# Side-chain swaps in an antibody Fv against a HIT family protein

Target, a HIT family protein: MEDPGCVFCDLAAGRRERSVAFEDEACTVLMDSRPVTPGHSLVIPRRHAAHLADLDDQTWTHVCAVAKRVELALRQSGVRCEGSNLFLADGEAASQSVPHVHLHVMPRFVGDAFRIDADWTARPSREDLDQVAARLRDSYRRLWRD

Starting Fv, numbered sequentially along each chain: VH: QVQLVQSGAEVKKPGSSVKVSCKASGGTLSDYLISWVRQAPGQGLEWMGWIIPRFGDTNYAQKFQGRVIITADESSNTAYMELNSLKSEDTAVYYCAKTPVQKRGFFISYNALILDIWGQGTMVTVSS VL: DIVLTQTPLSLPVSLGDQASISCRSSQSVLYGGGNSLLHWYLQKPGQSPKLLIYKASNRASGVPDRFSGSGSGTDFTLKISRVEAEDLGVYFCSQSAQQPQVTFGAGTKLELK

Folding the sequences together gives this model.
């Protein structure tokens, strides 16, 4: 289902002002208009998918491959890029502001003023980690049987 | 309102060190980027470096690399600038200043590096 | 390395005059998305610098609308439409586009004739 009010659907269709770095049949690479660092890019599927579960694996794999190529191209473009962050917010709880899959490519350099903040103080026991891993493994095997 | 209150004036001999403090009140130091800027008598402003206290990251101007140490103590809500191997040319007023944080979920940005609140300044005189 | 050149270095005025101060950057101070990271500070006699204008044209909180900033890329202007006594002091432009560096111009002293 297409969302007629979706900003990214409009951007993919060329109905809104945009700066496009790359486009093919499956995805569009846009420059973020509110970048965290110069060269901050978004790789989006051209079809509407609000969340990862709504996006087919083939399209998602292609979005990821394009994001890697964008990152490598940034390093050769004269954009200052000594490292990068690839980031995806999936769902409201992850602060996804637009419900259309978009994968961030954010150039980084020594001395930039951008940071990712979280509470890193948690120190779960090995037993706790093993219990969560087992639940994840069981769920994964159930959903994607060989 | 956030205020930055600096330690008092100091008189130092050449070759010694000085450590200037910058205490935040009305706010939490860990939410800021803290810059140090100096002004020699009758001269302009010269950036020395900055710290992001939450992450411990520091960056120094090349001129001061190796002589300046900028630190922060979250428990006392205070940033510090230490300048070693003092010379008469280091006679100046030393300011701390803050850059506000912009947050987008996990993303923290100080990308404008604007200095919106300044301390009152600390005069450091280096003479024999 | 970015060098900021301010002109004039001294600007004598009468109260009520319009004043114009220039800052030229040796390199572009554009920083992603078309923002120019050029800022203006006013240091009144005996005081710490205070933020006046940020990102070329945005007035800081409490700054009167007689102050305006303009320009993009390399050439920037600060204008005061009607100088008041409280406006006297030294004006510094500053860039933060060449991170981690923060650079200041040499200053422009606004003073009475």
């Amino acid at each position: 289902m297409e969302d007629p009010g979706c900003v990214f659907c409009d951007l993919a269709a060329g109905r809104r002002e945009r700066s496009v770095a790359f486009e093919d049949e499956a995805c569009t690479v846009l420059m973020d208009s509110r970048p965290v660092t110069p060269g901050h890019s978004l790789v989006i599927p051209r079809r509407h998918a609000a969340h990862l579960a709504d996006l087919d694996d083939q399209t998602w794999t292609h979005v990821c491959a394009v994001a890697k190529r964008v990152e490598l191209a940034l390093r050769q473009s004269g954009v200052r890029c000594e490292g990068s962050n690839l980031f995806l917010a999936d769902g409201e709880a992850a602060s996804q502001s637009v419900p259309h899959v978009h994968l961030h490519v954010m150039p980084r350099f020594v001395g930039d003023a951008f940071r990712i903040d979280a509470d890193w103080t948690a120190r779960p026991s090995r037993e706790d980690l093993d219990q969560v891993a087992a639940r994840l493994r069981d769920s994964y095997r159930r959903l994607w049987r060989d | 309102q956030v205020q930055l209150v600096q330690s008092g004036a100091e008189v130092k001999k050449p070759g010694s060190s000085v450590k200037v403090s910058c205490k935040a009140s009305g706010g939490t130091l860990s939410d800021y980027l803290i810059s140090w800027v100096r002004q020699a008598p009758g001269q302009g402003l010269e950036w020395m470096g900055w710290i992001i206290p939450r992450f411990g990251d520091t960056n120094y101007a090349q001129k001061f690399q190796g002589r300046v140490i900028i630190t922060a103590d979250e428990s006392s809500n205070t940033a510090y600038m230490e300048l070693n191997s003092l010379k008469s040319e280091d006679t100046a007023v030393y300011y701390c200043a803050k850059t506000p944080v912009q947050k987008r979920g996990f993303f923290i940005s100080y990308n404008a590096l604007i200095l919106d609140i300044w301390g009152q300044g600390t005069m450091v005189t280096v003479s024999s | 390395d970015i060098v900021l050149t301010q002109t004039p270095l001294s600007l004598p005025v009468s109260l009520g005059d319009q004043a114009s101060i220039s800052c030229r950057s040796s390199q572009s101070v554009l920083y992603g998305g078309g923002n120019s990271l050029l800022h203006w500070y006013l240091q009144k006699p005996g005081q710490s610098p205070k933020l006046l204008i940020y990102k070329a044209s945005n007035r800081a909180s409490g700054v009167p609308d007689r102050f305006s900033g303009s320009g993009s890329g390399t050439d920037f202007t600060l204008k005061i439409s009607r100088v008041e006594a409280e406006d006297l002091g030294v004006y510094f432009c500053s860039q933060s586009a060449q991170q981690p560096q923060v650079t200041f111009g040499a200053g422009t002293k606004l003073e009475l004739k």

All structures and binding changes here were predicted by computer, not measured in the lab.

## Step 1: heavy F107D

Binding-wise, the heavy F107D variant was predicted to be severely impaired. Heavy Phe107, in CDR-H3, had nestled against target Phe87, Met106, Phe114 and Ile116, and with Asp no reliable pose emerged. Burying a small, charged side chain among those hydrophobic residues was probably too costly. The starting design remained the current lead.

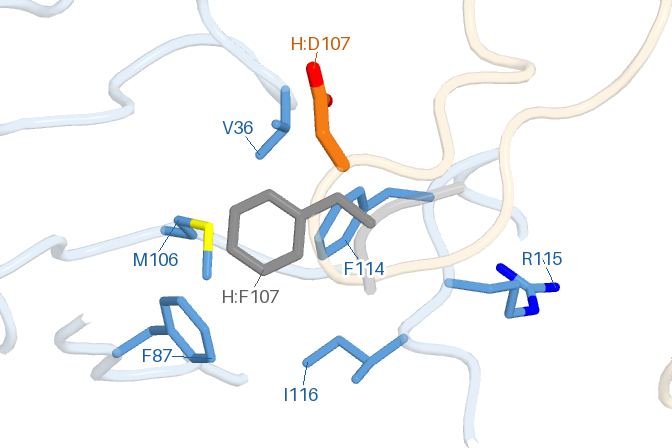
Heavy F107D laid onto the earlier pose near target Phe87, Met106, Phe114 and Ile116, with the old side chain gray, the new one orange and target residues blue. Each close-up shows one of several predicted models, with close polar atoms joined by dashes; the discussion ignores those that don't recur across predictions.

## Step 2: heavy I52V/F106I/I108D

Under heavy I52V/F106I/I108D, predicted affinity moved sharply downward, and the swaps were dropped. Heavy Ile52 in CDR-H2 had leaned on target Arg115. In CDR-H3, Phe106 and Ile108 had formed backbone hydrogen bonds with target Asp117 and Arg115, respectively, and Ile108 had packed against both. The variant could not be placed confidently. Repulsion between the new Asp108 and target Asp117 was one possible cause.

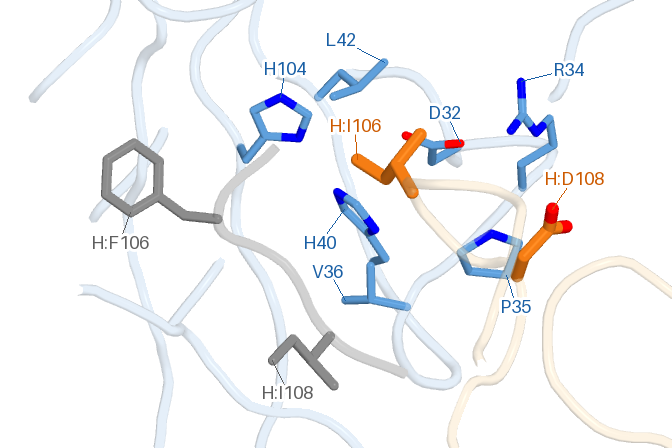
Heavy F106I/I108D laid onto the earlier pose, with target Arg34, Pro35, Val36 and His104.

## Step 3: heavy F106W/I108E and light Q99W

With heavy F106W/I108E and light Q99W, modelled affinity fell steeply and no dependable pose remained, so the current lead stood. Light Gln99, in CDR-L3, had hydrogen-bonded to target Arg80 through its own backbone, bonded to the target Ala113 backbone and rested on target Phe109. The two bulky tryptophans and another acid at heavy 108 were all suspects.

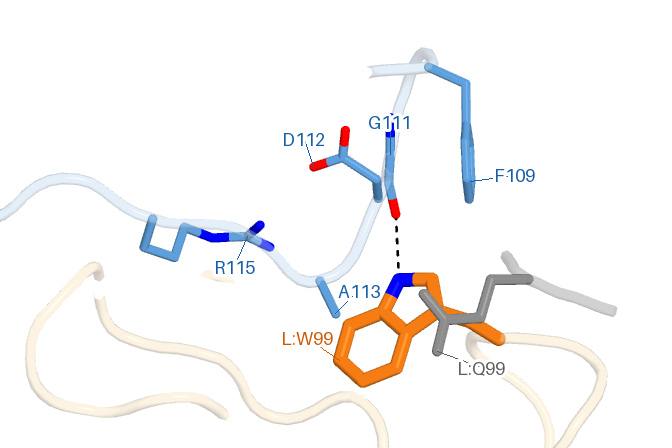
Light Q99W with target Phe109, Gly111, Asp112 and Ala113.

## Step 4: light G32S

Predicted binding after light G32S was about the same. Gly32, in CDR-L1, had only grazed target Pro35 and Pro38, whereas Ser settled against both. A small polar side chain apparently gained little from those rings, and the swap was not kept.

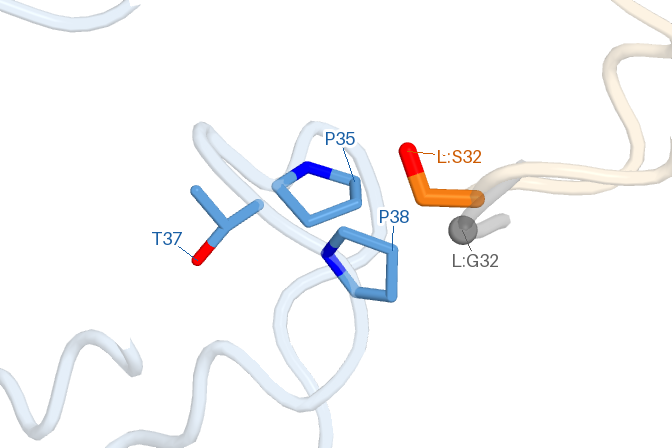
Light G32S with target Pro35, Thr37 and Pro38.

## Step 5: heavy I52Q and light P100V

Taken together, heavy I52Q and light P100V appeared to strongly disfavor binding in the model, and both were discarded. Heavy Ile52 had lain against target Arg115, and light Pro100, in CDR-L3, against target Gly111. The variant's placement was uncertain. Either added polarity at heavy 52 or the loss of proline's backbone constraint could have mattered.

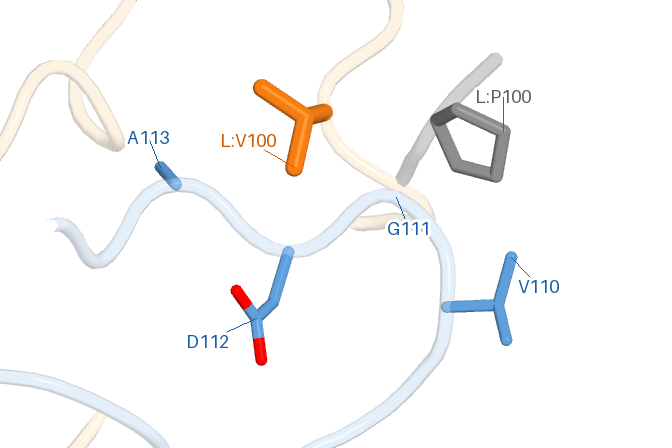
Light P100V with target Val110, Gly111, Asp112 and Ala113.

## Step 6: heavy I52Q/R104K/F107Q

Upon heavy I52Q/R104K/F107Q, the complex was predicted to form far less readily, without a trustworthy pose. Besides altering Ile52 again, this replaced heavy Arg104, which had hydrogen-bonded to the target Arg34 backbone, and made heavy 107 polar. That last swap echoed step 1, though it was not isolated here. The current lead stayed.

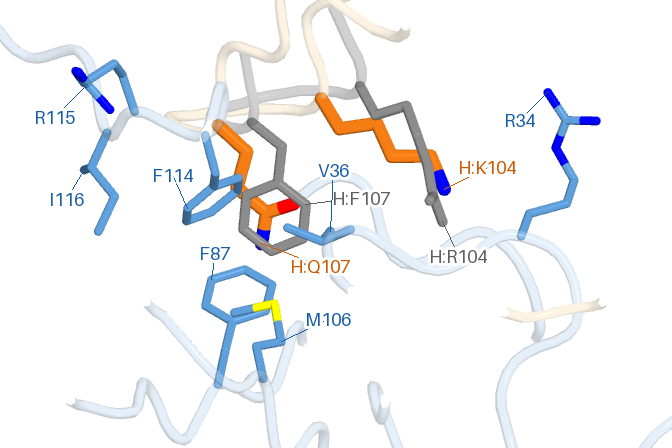
Heavy R104K/F107Q with target Arg34, Phe87, Met106 and Phe114.

## Step 7: heavy S109L and light V102I

Binding-wise, the variant with heavy S109L and light V102I was predicted to be improved, and it became the current lead. Heavy Ser109 had merely brushed target Ala113. Leu reached target Val36 and Phe114, plausibly extending the hydrophobic contact around heavy Phe107, and heavy Leu113 now met target Ala113. Light 102 made no consistent contact as Val or Ile. That made Leu109 the likelier contributor, although neither swap was tested alone.

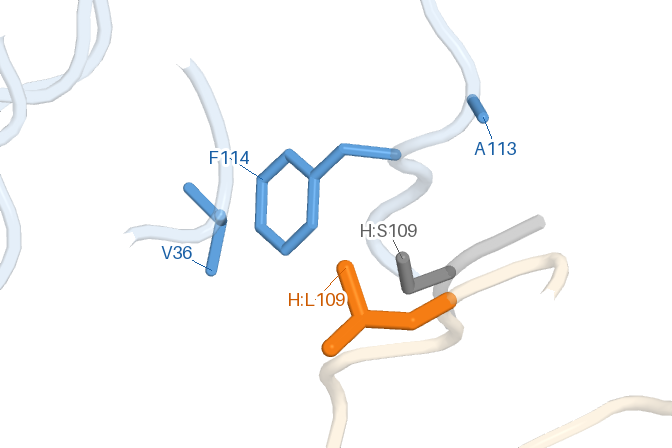
Heavy S109L with target Val36, Ala113 and Phe114.

## Step 8: heavy K103R/F106L/L109A

Under heavy K103R/F106L/L109A, computed affinity moved downward, and the current lead was retained. Heavy 103, previously without a stable partner, gained a salt bridge to target Asp117. Heavy Leu106 kept the backbone bond to Asp117 but lost the packing Phe had made on target Phe87. Heavy Ala109 gave up target Val36 and Phe114, hardly touching even Ala113, and the pose shifted. The lost hydrophobic contact may have outweighed the new charge pair.

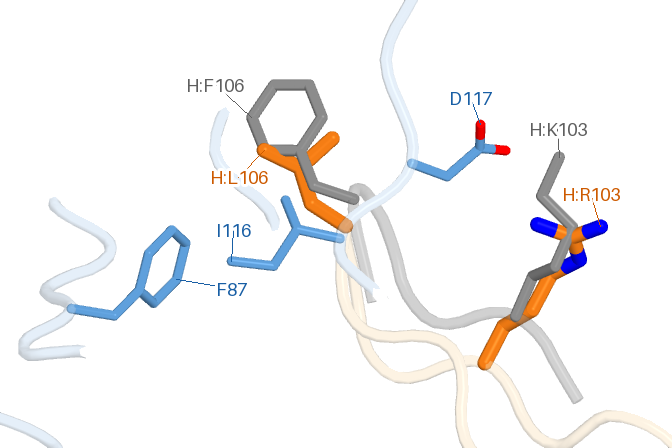
Heavy K103R/F106L with target Phe87, Ile116 and Asp117.

## Step 9: heavy F107S/Y110R and light G33A

With heavy F107S/Y110R and light G33A, predicted affinity fell drastically, so none was kept. Heavy Tyr110 had packed against target Ala113 and shared a backbone hydrogen bond with it, while light Gly33 had skimmed target Ser33 and Pro35. No convincing pose was found. Removing the Phe107 ring again seemed a likely cause, but the other swaps could have contributed.

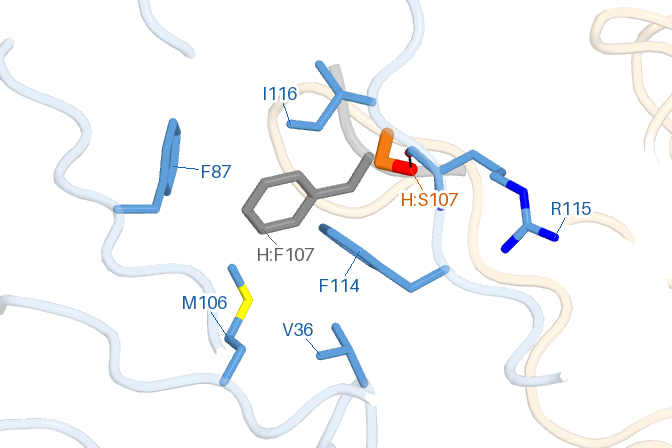
Heavy F107S with target Val36, Phe87, Met106 and Phe114.

## Step 10: heavy D57G

Modelled binding after heavy D57G was essentially the same. The salt bridge from this CDR-H2 residue to target Arg115 disappeared, while heavy Arg104 picked up its hydrogen bond to the target Arg34 backbone again. The bridge seemed dispensable, perhaps because charge pairs must compete with water. The current lead kept Asp57.

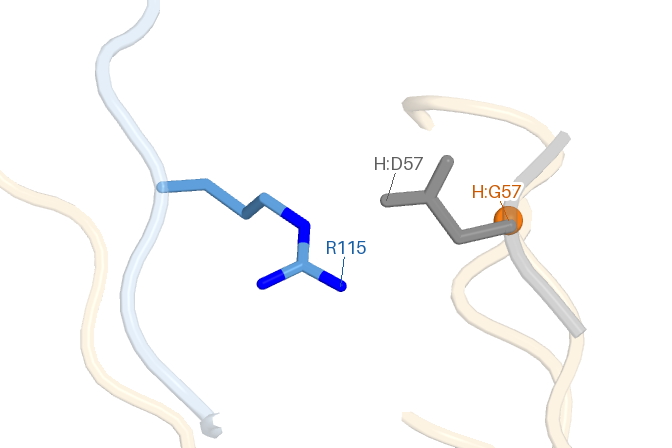
Heavy D57G with target Arg115.

## Step 11: light Q99F

Taken on its own, light Q99F appeared to strongly disfavor predicted binding and was set aside. Gln had engaged target Arg80, Phe109 and Ala113, but Phe yielded no credible pose. A rigid ring could not replace the amide's hydrogen bond to the Ala113 backbone and may have been too bulky, a reading also consistent with Trp in step 3.

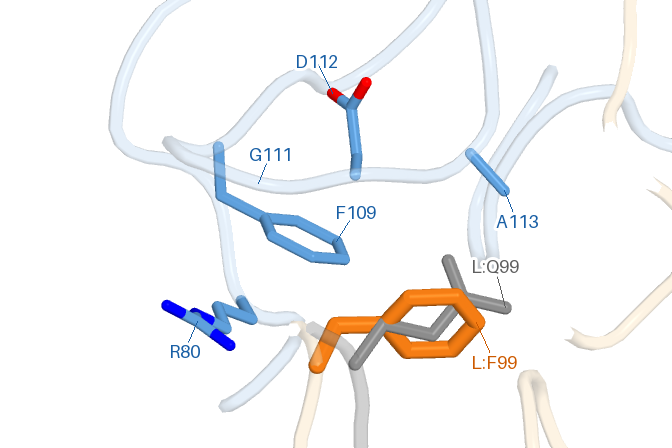
Light Q99F with target Arg80, Phe109 and Ala113.

## Step 12: heavy I108V

Upon heavy I108V, the complex was predicted to form more readily, making this the current lead. Val kept the backbone hydrogen bond and packing with target Arg115 but no longer pressed on target Asp117. Heavy Phe107 also lost contact with target Ile116. These losses did not explain the gain, though a smaller side chain with a strong strand preference may have suited the backbone pairing.

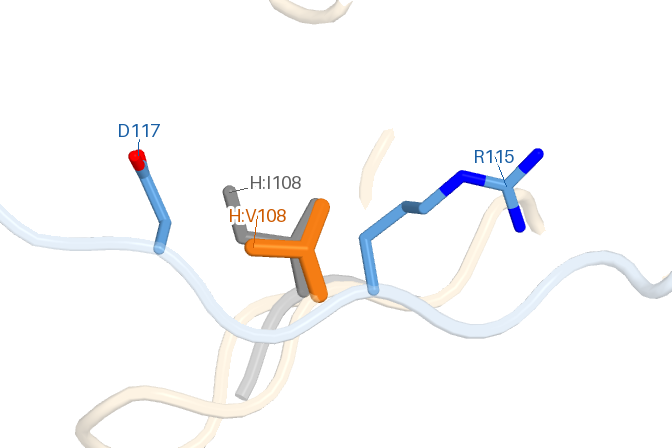
Heavy I108V with target Arg115 and Asp117.

## Step 13: heavy R104W/V108W

Binding-wise, the heavy R104W/V108W variant was predicted to be impaired and was not carried forward. Heavy Trp104 traded the hydrogen bond to target Arg34, along with an unfavorable pairing of positive charges, for packing on target Phe87 and His104. Heavy Trp108 kept its Arg115 contacts and reached target Asp117. Heavy Phe107 regained target Ile116, and light Tyr31 met target Thr37. The extra contact did not pay off, possibly because of crowding or the lost bond.

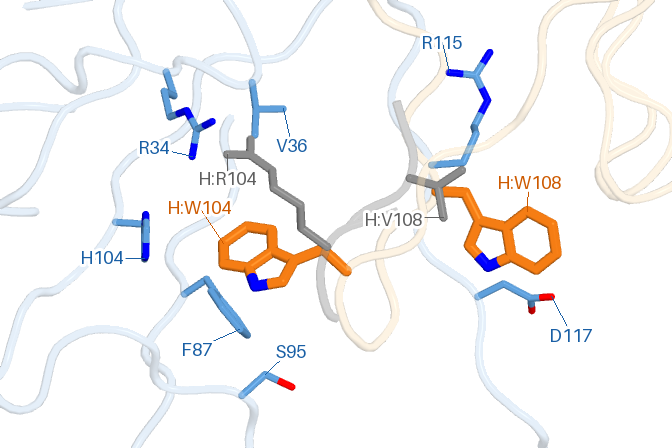
Heavy R104W/V108W with target Arg34, Phe87, His104, Arg115 and Asp117.

## Step 14: heavy R54K/N111D/A112G

Under heavy R54K/N111D/A112G, predicted affinity moved upward, and the variant became the current lead. Lys54, in CDR-H2, preserved the salt bridge Arg had made with target Asp117. Heavy 111 and 112 had no lasting target contact before or after. The contacts left the gain unexplained, and no single swap could be credited.

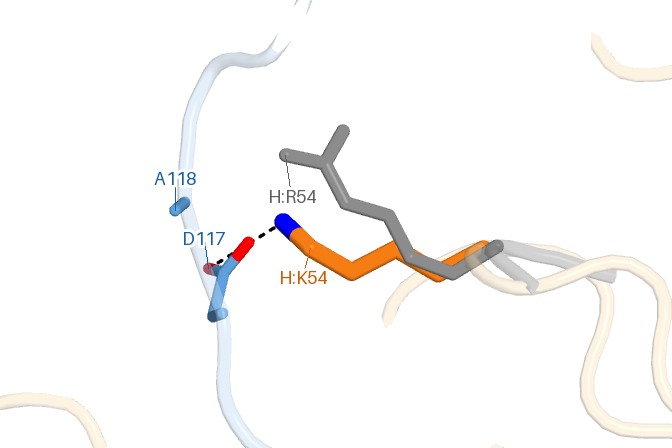
Heavy R54K with target Asp117 and Ala118.

## Step 15: light P100L

With light P100L, computed affinity fell sharply, and Pro stayed. Leu spread from target Gly111 onto Asp112 and Ala113, and heavy Lys54, heavy Leu109 and light Tyr31 gained packing. However, heavy Trp50 left target Gly111, and light Gln99 lost target Arg80 and Phe109. Proline's compact ring probably kept its neighbors in position, which would also fit Val in step 5.

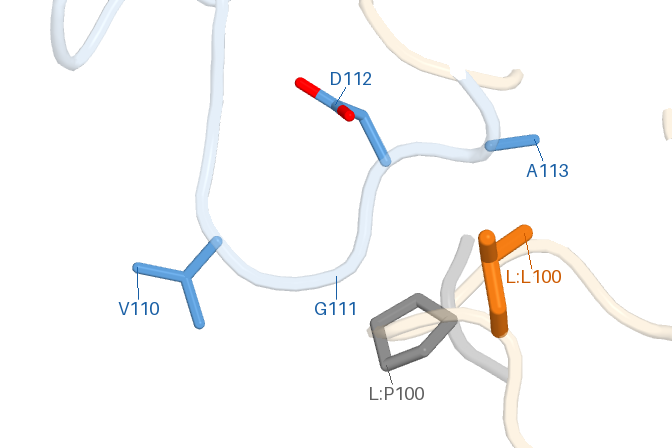
Light P100L with target Val110, Gly111, Asp112 and Ala113.

## Step 16: light G33E

Predicted binding after light G33E was about the same, so the current lead stood. Gly had made glancing contact with target Ser33 and Pro35, and Glu did likewise with target Met31 and Pro35. The acid found no charged partner at what seemed a tolerant edge of the interface.

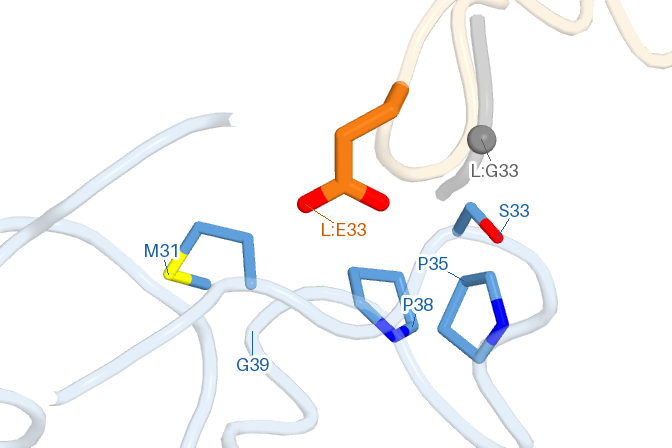
Light G33E with target Met31, Ser33 and Pro35.

## The resulting design

The best design came from step 14 and carried heavy R54K/I108V/S109L/N111D/A112G and light V102I. It was predicted to bind far better than the start, with moderate confidence in the modelled interface.

Final Fv: VH: QVQLVQSGAEVKKPGSSVKVSCKASGGTLSDYLISWVRQAPGQGLEWMGWIIPKFGDTNYAQKFQGRVIITADESSNTAYMELNSLKSEDTAVYYCAKTPVQKRGFFVLYDGLILDIWGQGTMVTVSS VL: DIVLTQTPLSLPVSLGDQASISCRSSQSVLYGGGNSLLHWYLQKPGQSPKLLIYKASNRASGVPDRFSGSGSGTDFTLKISRVEAEDLGVYFCSQSAQQPQITFGAGTKLELK

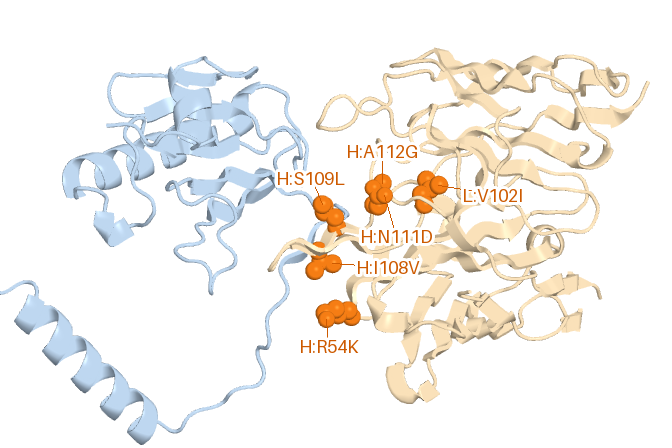
The final complex, with the target pale blue, the binder pale orange and side chains differing from the start as orange spheres.

## What this target wanted from a binder

The predictions favored a CDR-H3 whose backbone paired with target Ala113, Arg115 and Asp117 through heavy 110, 108 and 106, while hydrophobic side chains covered target Val36, Phe87, Met106 and Phe114. Heavy Phe107 was central, with Phe106 and Leu109 apparently supporting it. At heavy 108, compact Val was preferred to Ile.

On the light chain, the models favored Gln99 for its polar contacts and Pro100 against target Gly111. Heavy 54 kept a positive charge facing target Asp117, though no neutral residue was tried. The heavy Asp57 salt bridge looked optional, and light 32 and 33 tolerated the swaps tested alone.

The predictions argued against an acid at heavy 107, an aromatic at light 99 and Leu at light 100. From combined swaps only, they also cautioned against other polar residues at heavy 107, acids at heavy 108, and tryptophans at heavy 104 and 108. Preserving the backbone pairing and hydrophobic fit looked more useful than simply adding contacts.